Engineer: The target is a bacterial PEP-CTERM protein-sorting domain-containing protein: MTRFGKAVLAGVAAIGLGMSSAQAALSVSGSVGGAPTGTIRFNFDDLPLGTAGGASTAVNSTDQIIVNITTNGQAVQGSATGVYAAPFLSGGNGTGFGLGGSNQADGVNATTYLTSGSTGSVAAAQVELVLPFSATYFGILWGSVDSYNTLFFYDGATLVGSVTGSDVTASPNGNQGVNGTLYVNIESTLGFNRVVARSSSFAFEFDNVALSAAPIPAPASLALLGLGLLGLGAVRRGRRARA

The starting nanobody, numbered sequentially along its chain, is: QVQLQESGGGLVQAGGSLRLSCAASERTDSIFYMGWFRQGPGKEREFAAAISWNGGIPYYADSVKGRFTISRDNDKNTVYLQMNSLKPDDTAVYYCAADEGFGLLIDPEYDDDFYWGQGTQVTVSS

Structure prediction before any mutation:
Amino acid sequence: MTRFGKAVLAGVAAIGLGMSSAQAALSVSGSVGGAPTGTIRFNFDDLPLGTAGGASTAVNSTDQIIVNITTNGQAVQGSATGVYAAPFLSGGNGTGFGLGGSNQADGVNATTYLTSGSTGSVAAAQVELVLPFSATYFGILWGSVDSYNTLFFYDGATLVGSVTGSDVTASPNGNQGVNGTLYVNIESTLGFNRVVARSSSFAFEFDNVALSAAPIPAPASLALLGLGLLGLGAVRRGRRARA
Amino acid sequence: QVQLQESGGGLVQAGGSLRLSCAASERTDSIFYMGWFRQGPGKEREFAAAISWNGGIPYYADSVKGRFTISRDNDKNTVYLQMNSLKPDDTAVYYCAADEGFGLLIDPEYDDDFYWGQGTQVTVSS
């Protein structure tokens, strides 16, 4: 009989897994206009629909994310009422994520995206992104933000941090339109090379992933700082400061 | 229900080598990770090594990196742990684990499809 998660419960993370657990400080913010310039960008349009996953090549480099999907997640197009909804593109959230690095138009997302959920509320659905390098920045078009959507960040076998929908916004409500879809910027003090998207309830829909191993450019950093102050407030209320 | 059977444990002198095997009892097309945890005397169970089923990407704890090599044979639903340059501190019960999700390496509480073997004893004498 073995437990491994007992000591990793609280946001204190992995202390019970061993004294060598590394914990990152994660800065979470939303942005206008999608990912910062200079990031490596992935739109997943080259994946087969369904559960097969596979390699997805960046639109602006030869780097690849390996996408692994459990039977209750998928690569999909369009929306299915009560199951999943295409992440809504607004405010230029699709900038630089289109074919050949073009811009995706605002509105209903007609391209391929990933969901960690399919029929009904299936708590075990997961999508794994195996990154082509150790990153310290992760951007994501996060559709219908909800408190039960979680991103887990790993450095190999080590959990370095997690982000929930409550860390993204103070009032996650699952809205499928412009008011519930954000381009989310996540910066980490430690490198990560695997990201797992999981929902404990309804589907977690996402697209348009961006990566960097370097600090993001100053104009994006100013926007990130402004939105980060709002995000840090939510993270502190949701993760530690309120307790 | 998937059952995991470890073999290859035993007694070895420091500096020696052992090879552990873990066979899954049935088709494992839905298993994404298999690997090994170990529990030494008076210690908590800890991660040792894992391998992704697709792509064969290995992961190691720092304490074994460079000495242990994990590998797989998909046709036999089997993973192997080659343990070289063994030290007395490597003495432990070694447990095979399999995961139909992606939390195997550190976070089995978030994964309903996590499976354990019965364990095999490895003893490294001085």

All structures and effects on binding come from a computational model and are not measurements.

What happens when the binder takes Y33→E in CDR1, with Y110→F and D111→S in CDR3?

Analyst: This variant is predicted to bind more weakly. Binder Y33 originally hydrogen-bonds to target E128, Y110 meets target F152 and R198, and D111 makes little contact. A glutamate facing E128 might be repelled, but the variant cannot be placed reliably and the three effects are inseparable.

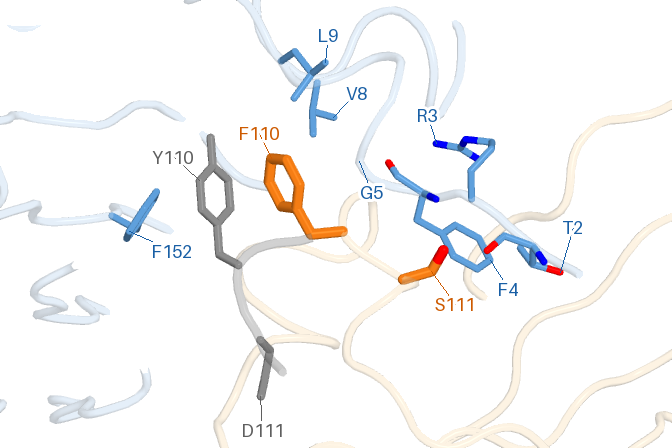
Y110→F and D111→S are overlaid on the earlier pose near target F4, V8 and F152, with old side chains gray, new ones orange and target residues blue. These views use one predicted model apiece and draw its polar contacts as dashes; the text goes by what most predictions agree on, which may be fewer bonds.

Engineer: What about F102→K and L105→S in CDR3?

Analyst: The pair is predicted to be deleterious. Binder F102 nestles among target N68, I69, T70, Q126, V127, E128 and V196, while L105 touches target A157. The new contacts are uncertain, but charged and polar side chains probably substitute poorly for this hydrophobic packing.

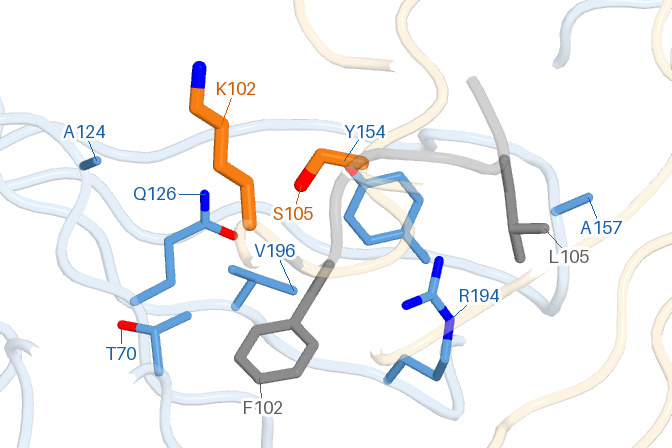
F102→K and L105→S are overlaid on the earlier pose beside target T70, Q126 and A157.

Engineer: And Y33→F alone?

Analyst: It is predicted to bind more weakly. Phenylalanine keeps the ring but lacks the hydroxyl that bonds to target E128. That suggests the hydrogen bond matters, although no dependable pose emerges.

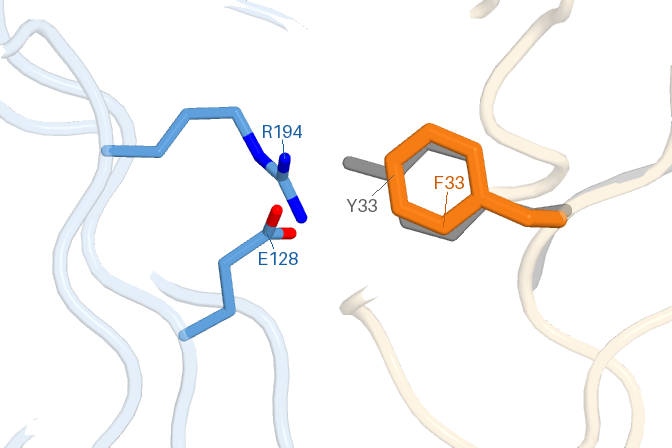
Y33→F is shown with target E128 and R194.

Engineer: How does its CDR1 neighbor respond to F32→D?

Analyst: That replacement is predicted to be deleterious. The original ring rests against target T70. Where aspartate would sit is unclear, but a short, charged side chain may be unable to keep that contact.

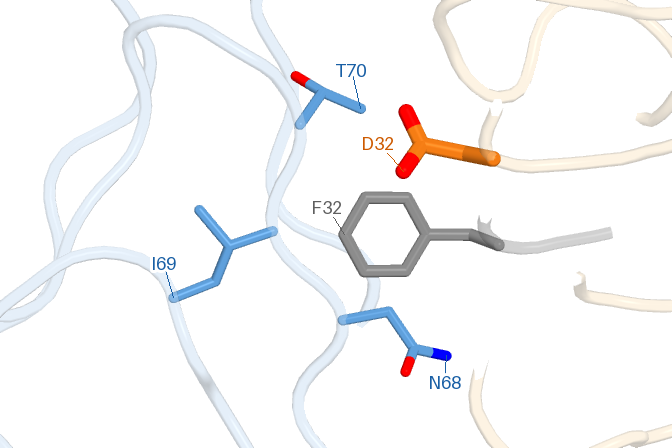
F32→D appears beside target N68, I69 and T70.

Engineer: What does F102→P do?

Analyst: The proline variant is predicted to bind more weakly. Besides packing its ring, binder F102 makes backbone hydrogen bonds with target Q126 and R194. Proline removes the aromatic surface and constrains the backbone, and either could explain why the model finds no convincing fit.

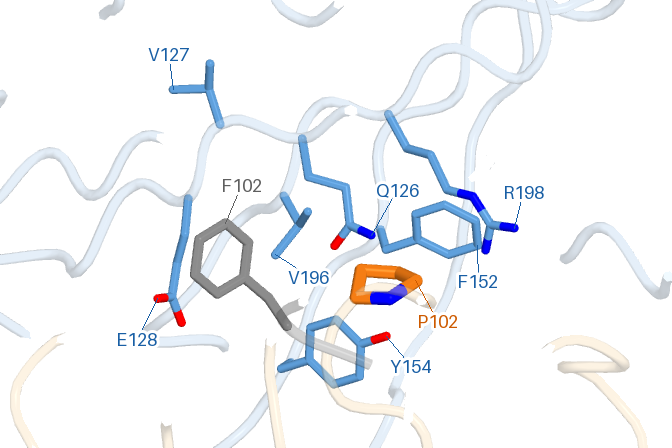
F102→P is shown among target Q126, V127, E128 and V196.

Engineer: Suppose F102→Q comes with L105→W?

Analyst: Together they are predicted to be deleterious, so the starting sequence remains the working design. The binding mode is unresolved, but a larger ring at 105, where leucine touched target A157, apparently cannot make up for the one removed at 102.

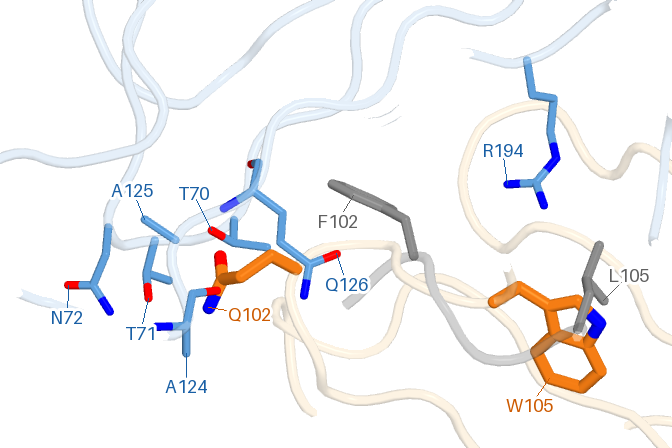
F102→Q and L105→W are overlaid on the earlier pose near target T70, Q126 and R194.

Engineer: What about E100→T and G103→H, both in CDR3?

Analyst: This variant is predicted to bind far more tightly and becomes the working design. Binder G103 only grazed target Q126 and Y154. In a different pose, histidine lies against target F152, Y154 and V196 and hydrogen-bonds to Y154. Position 100 just brushes target T70 before and after. A polar ring plausibly suits this aromatic patch, though neither replacement is tested alone.

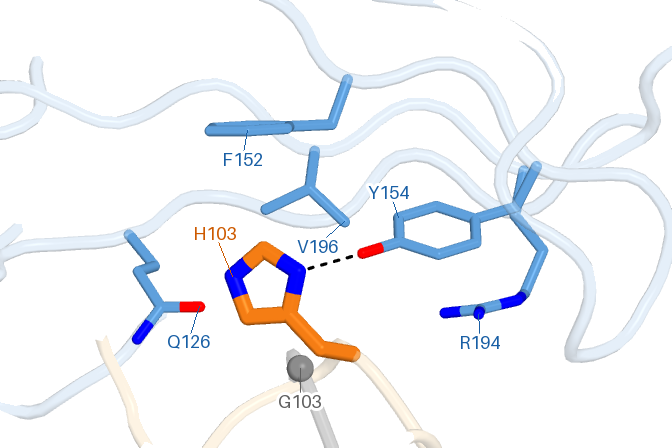
G103→H is shown with target Q126, F152, Y154 and V196.

Engineer: On that background, what does Y110→F do by itself?

Analyst: It is predicted to be beneficial, and it is kept. The ring loses its hydrogen bond to target R198 but still packs there, and binder E109 now leans on R198 too. The hydroxyl therefore seems dispensable here. This replacement was also in the unsuccessful first variant, so a group's outcome need not hold for each member.

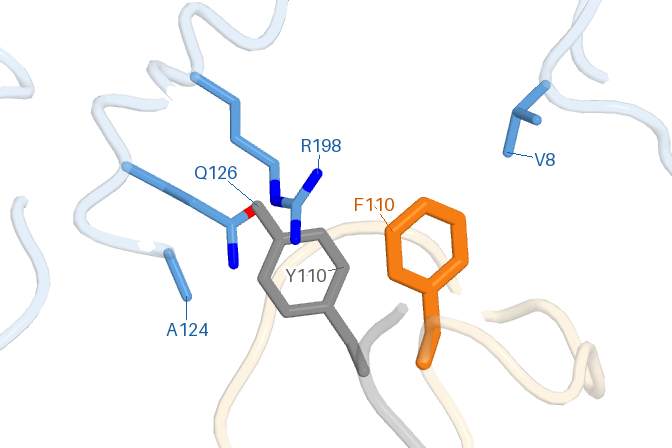
Y110→F appears near target Q126 and R198.

Engineer: How about I57→R in CDR2, with the reversal T100→E?

Analyst: The combination is predicted to be neutral and is not adopted. Isoleucine hardly reached target V130, whereas arginine presses against it and forms a salt bridge with target E128. Position 100 stays marginal, and binder E109 loses its packing against target R198. Gains and losses may cancel.

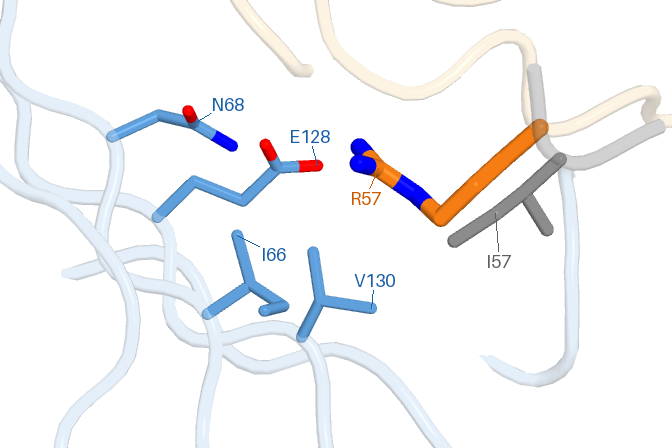
I57→R is shown beside target E128 and V130.

Engineer: What happens with F102→L?

Analyst: The variant is predicted to bind much more weakly. Phenylalanine still spans the target's N68–T70 and Q126–E128 stretches and V196, while leucine yields no trustworthy pose. Hydrophobicity alone seems insufficient, perhaps because the site needs a broad, flat ring.

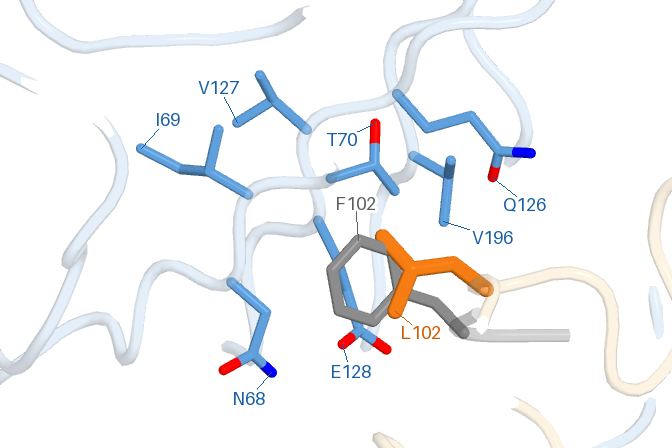
F102→L appears among target N68, T70, Q126 and V196.

Engineer: And F102→L together with L105→F?

Analyst: That is predicted to be strongly deleterious. In a shifted pose, L102 keeps most of the ring's neighbors but loses target I69. Neither residue at 105 holds a steady contact. Binder D107 gains a salt bridge to target R198 as E109 loses its packing there. These contacts do not readily explain so large a drop.

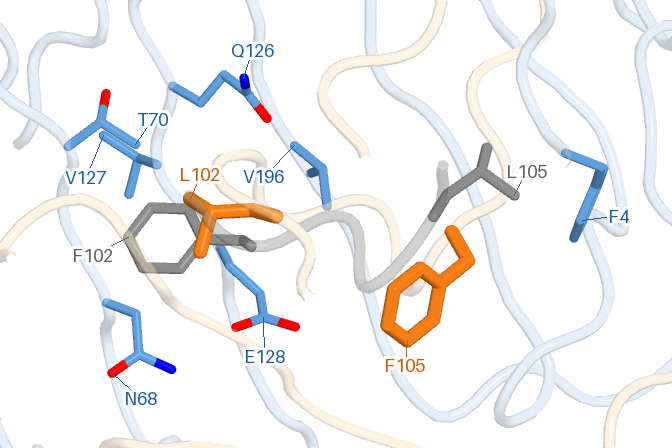
F102→L and L105→F are shown with target F4, T70, Q126 and V196.

Engineer: What does P108→D do in CDR3?

Analyst: It is predicted to bind about as tightly, leaving the working design unchanged. Proline touched target M1, while aspartate finds no lasting partner as the pose shifts. That contact appears to matter little.

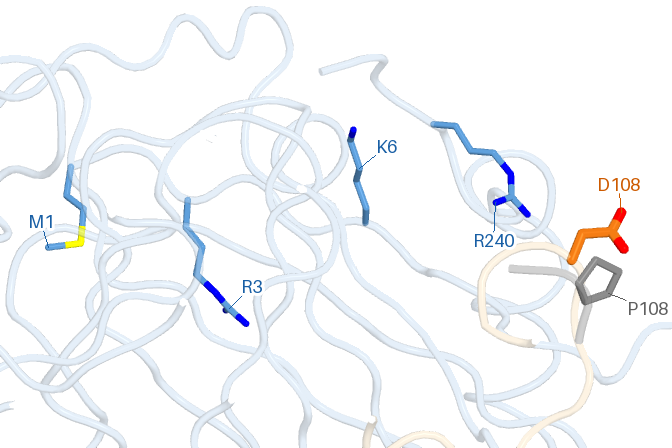
P108→D appears near target M1, R3, K6 and R240.

Engineer: What if F32→Q, I57→R and P108→D are combined?

Analyst: This variant is predicted to bind more tightly, and all three enter the working design. Binder Q32 keeps target T70 but loses N68, R57 again engages target E128 and V130, and D108 releases target M1. As the pose shifts, binder F102 regains a backbone hydrogen bond with target Q126. Target R198 trades binder E109 for packing with H103 and a salt bridge with D113. The gain may reflect this overall resettling, and no single replacement can take the credit.

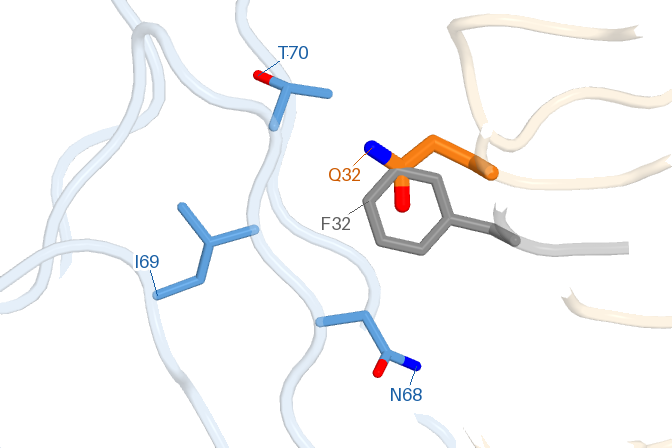
F32→Q is shown beside target N68, I69 and T70.

Engineer: How do D29→P, R57→H and E109→R fare, one in each CDR?

Analyst: They are predicted to be deleterious and are dropped. The pose moves, and histidine loses arginine's hold on target E128 and V130. Position 29 gives up a faint contact with target T71, while 109 still skims target F152 and R198. The missing salt bridge is a plausible cause, though positive charge near R198 could also hurt.

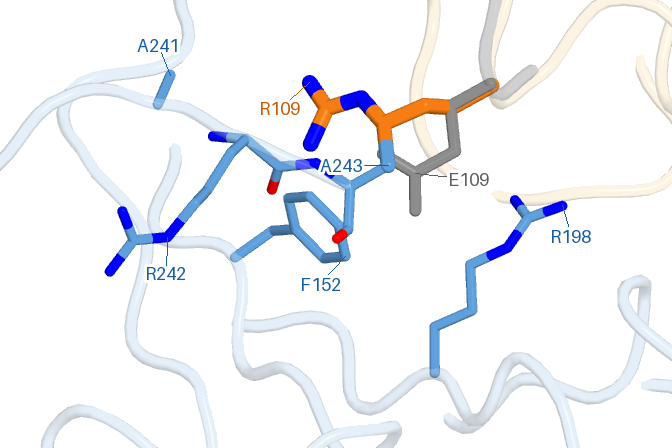
E109→R appears with target F152, R198 and R242.

Engineer: What about L104→E and L105→M in CDR3?

Analyst: The variant is predicted to bind far more weakly. In the working design, L105 now sits against target Y154 and L159, and L104 lightly touches target A157 and R194. The new arrangement is uncertain, but added charge and a more flexible side chain may unsettle this hydrophobic stretch.

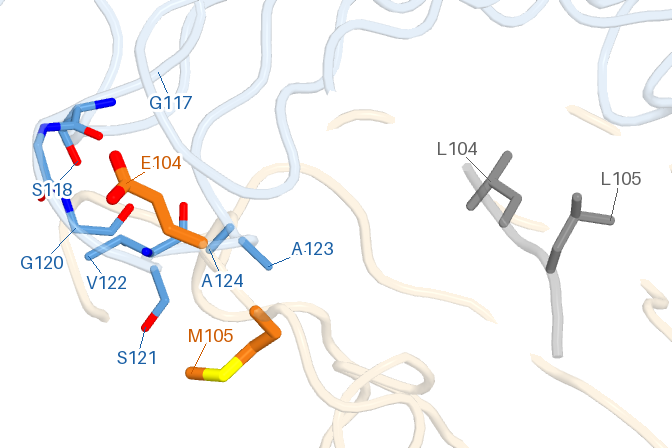
L104→E and L105→M are overlaid on the earlier pose near target G117 through A124.

Engineer: And D112→E, further along that loop?

Analyst: It is predicted to be neutral and is not kept. The pose shifts, but neither acid engages the target consistently, so the extra length probably has little to act on.

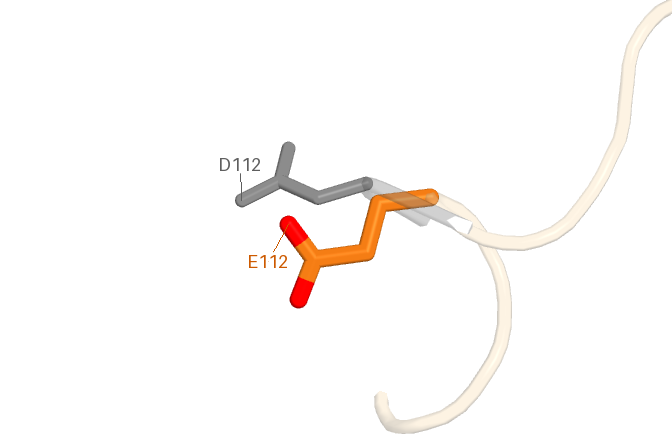
D112→E is shown with no target residue close enough to draw.

Engineer: Which design is best overall?

Analyst: The one carrying F32→Q, I57→R, E100→T, G103→H, P108→D and Y110→F, which is predicted to bind far more tightly than the start, with a confidently modelled interface: QVQLQESGGGLVQAGGSLRLSCAASERTDSIQYMGWFRQGPGKEREFAAAISWNGGRPYYADSVKGRFTISRDNDKNTVYLQMNSLKPDDTAVYYCAADTGFHLLIDDEFDDDFYWGQGTQVTVSS

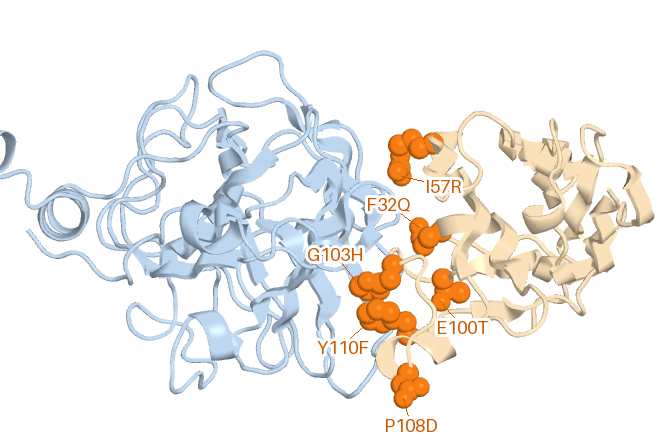
The final complex shows the target in pale blue and the binder in pale orange, with side chains that differ from the start as orange spheres.

Engineer: What does this target want from a binder?

Analyst: The predictions favor CDR3 rings laid across the target's strands: phenylalanine at 102 against target N68–T70, Q126–E128 and V196, and phenylalanine at 110 against target F152 and R198. They also favor tyrosine at 33, with its hydroxyl bonded to target E128.

With support only from combined replacements, they favor histidine at 103 hydrogen-bonding to target Q126, Y154 and R198, arginine at 57 paired with target E128, and leucines at 104 and 105. Binder D113 supplies a modelled salt bridge to target R198, while F47 and Y59 cover the target's G156–A157 loop, though these three are never varied.

Binder positions 108 and 112 appear more tolerant. The predictions argue against aspartate at 32, removing the hydroxyl at 33, disturbing both leucines together and, most consistently, giving up the aromatic ring at 102.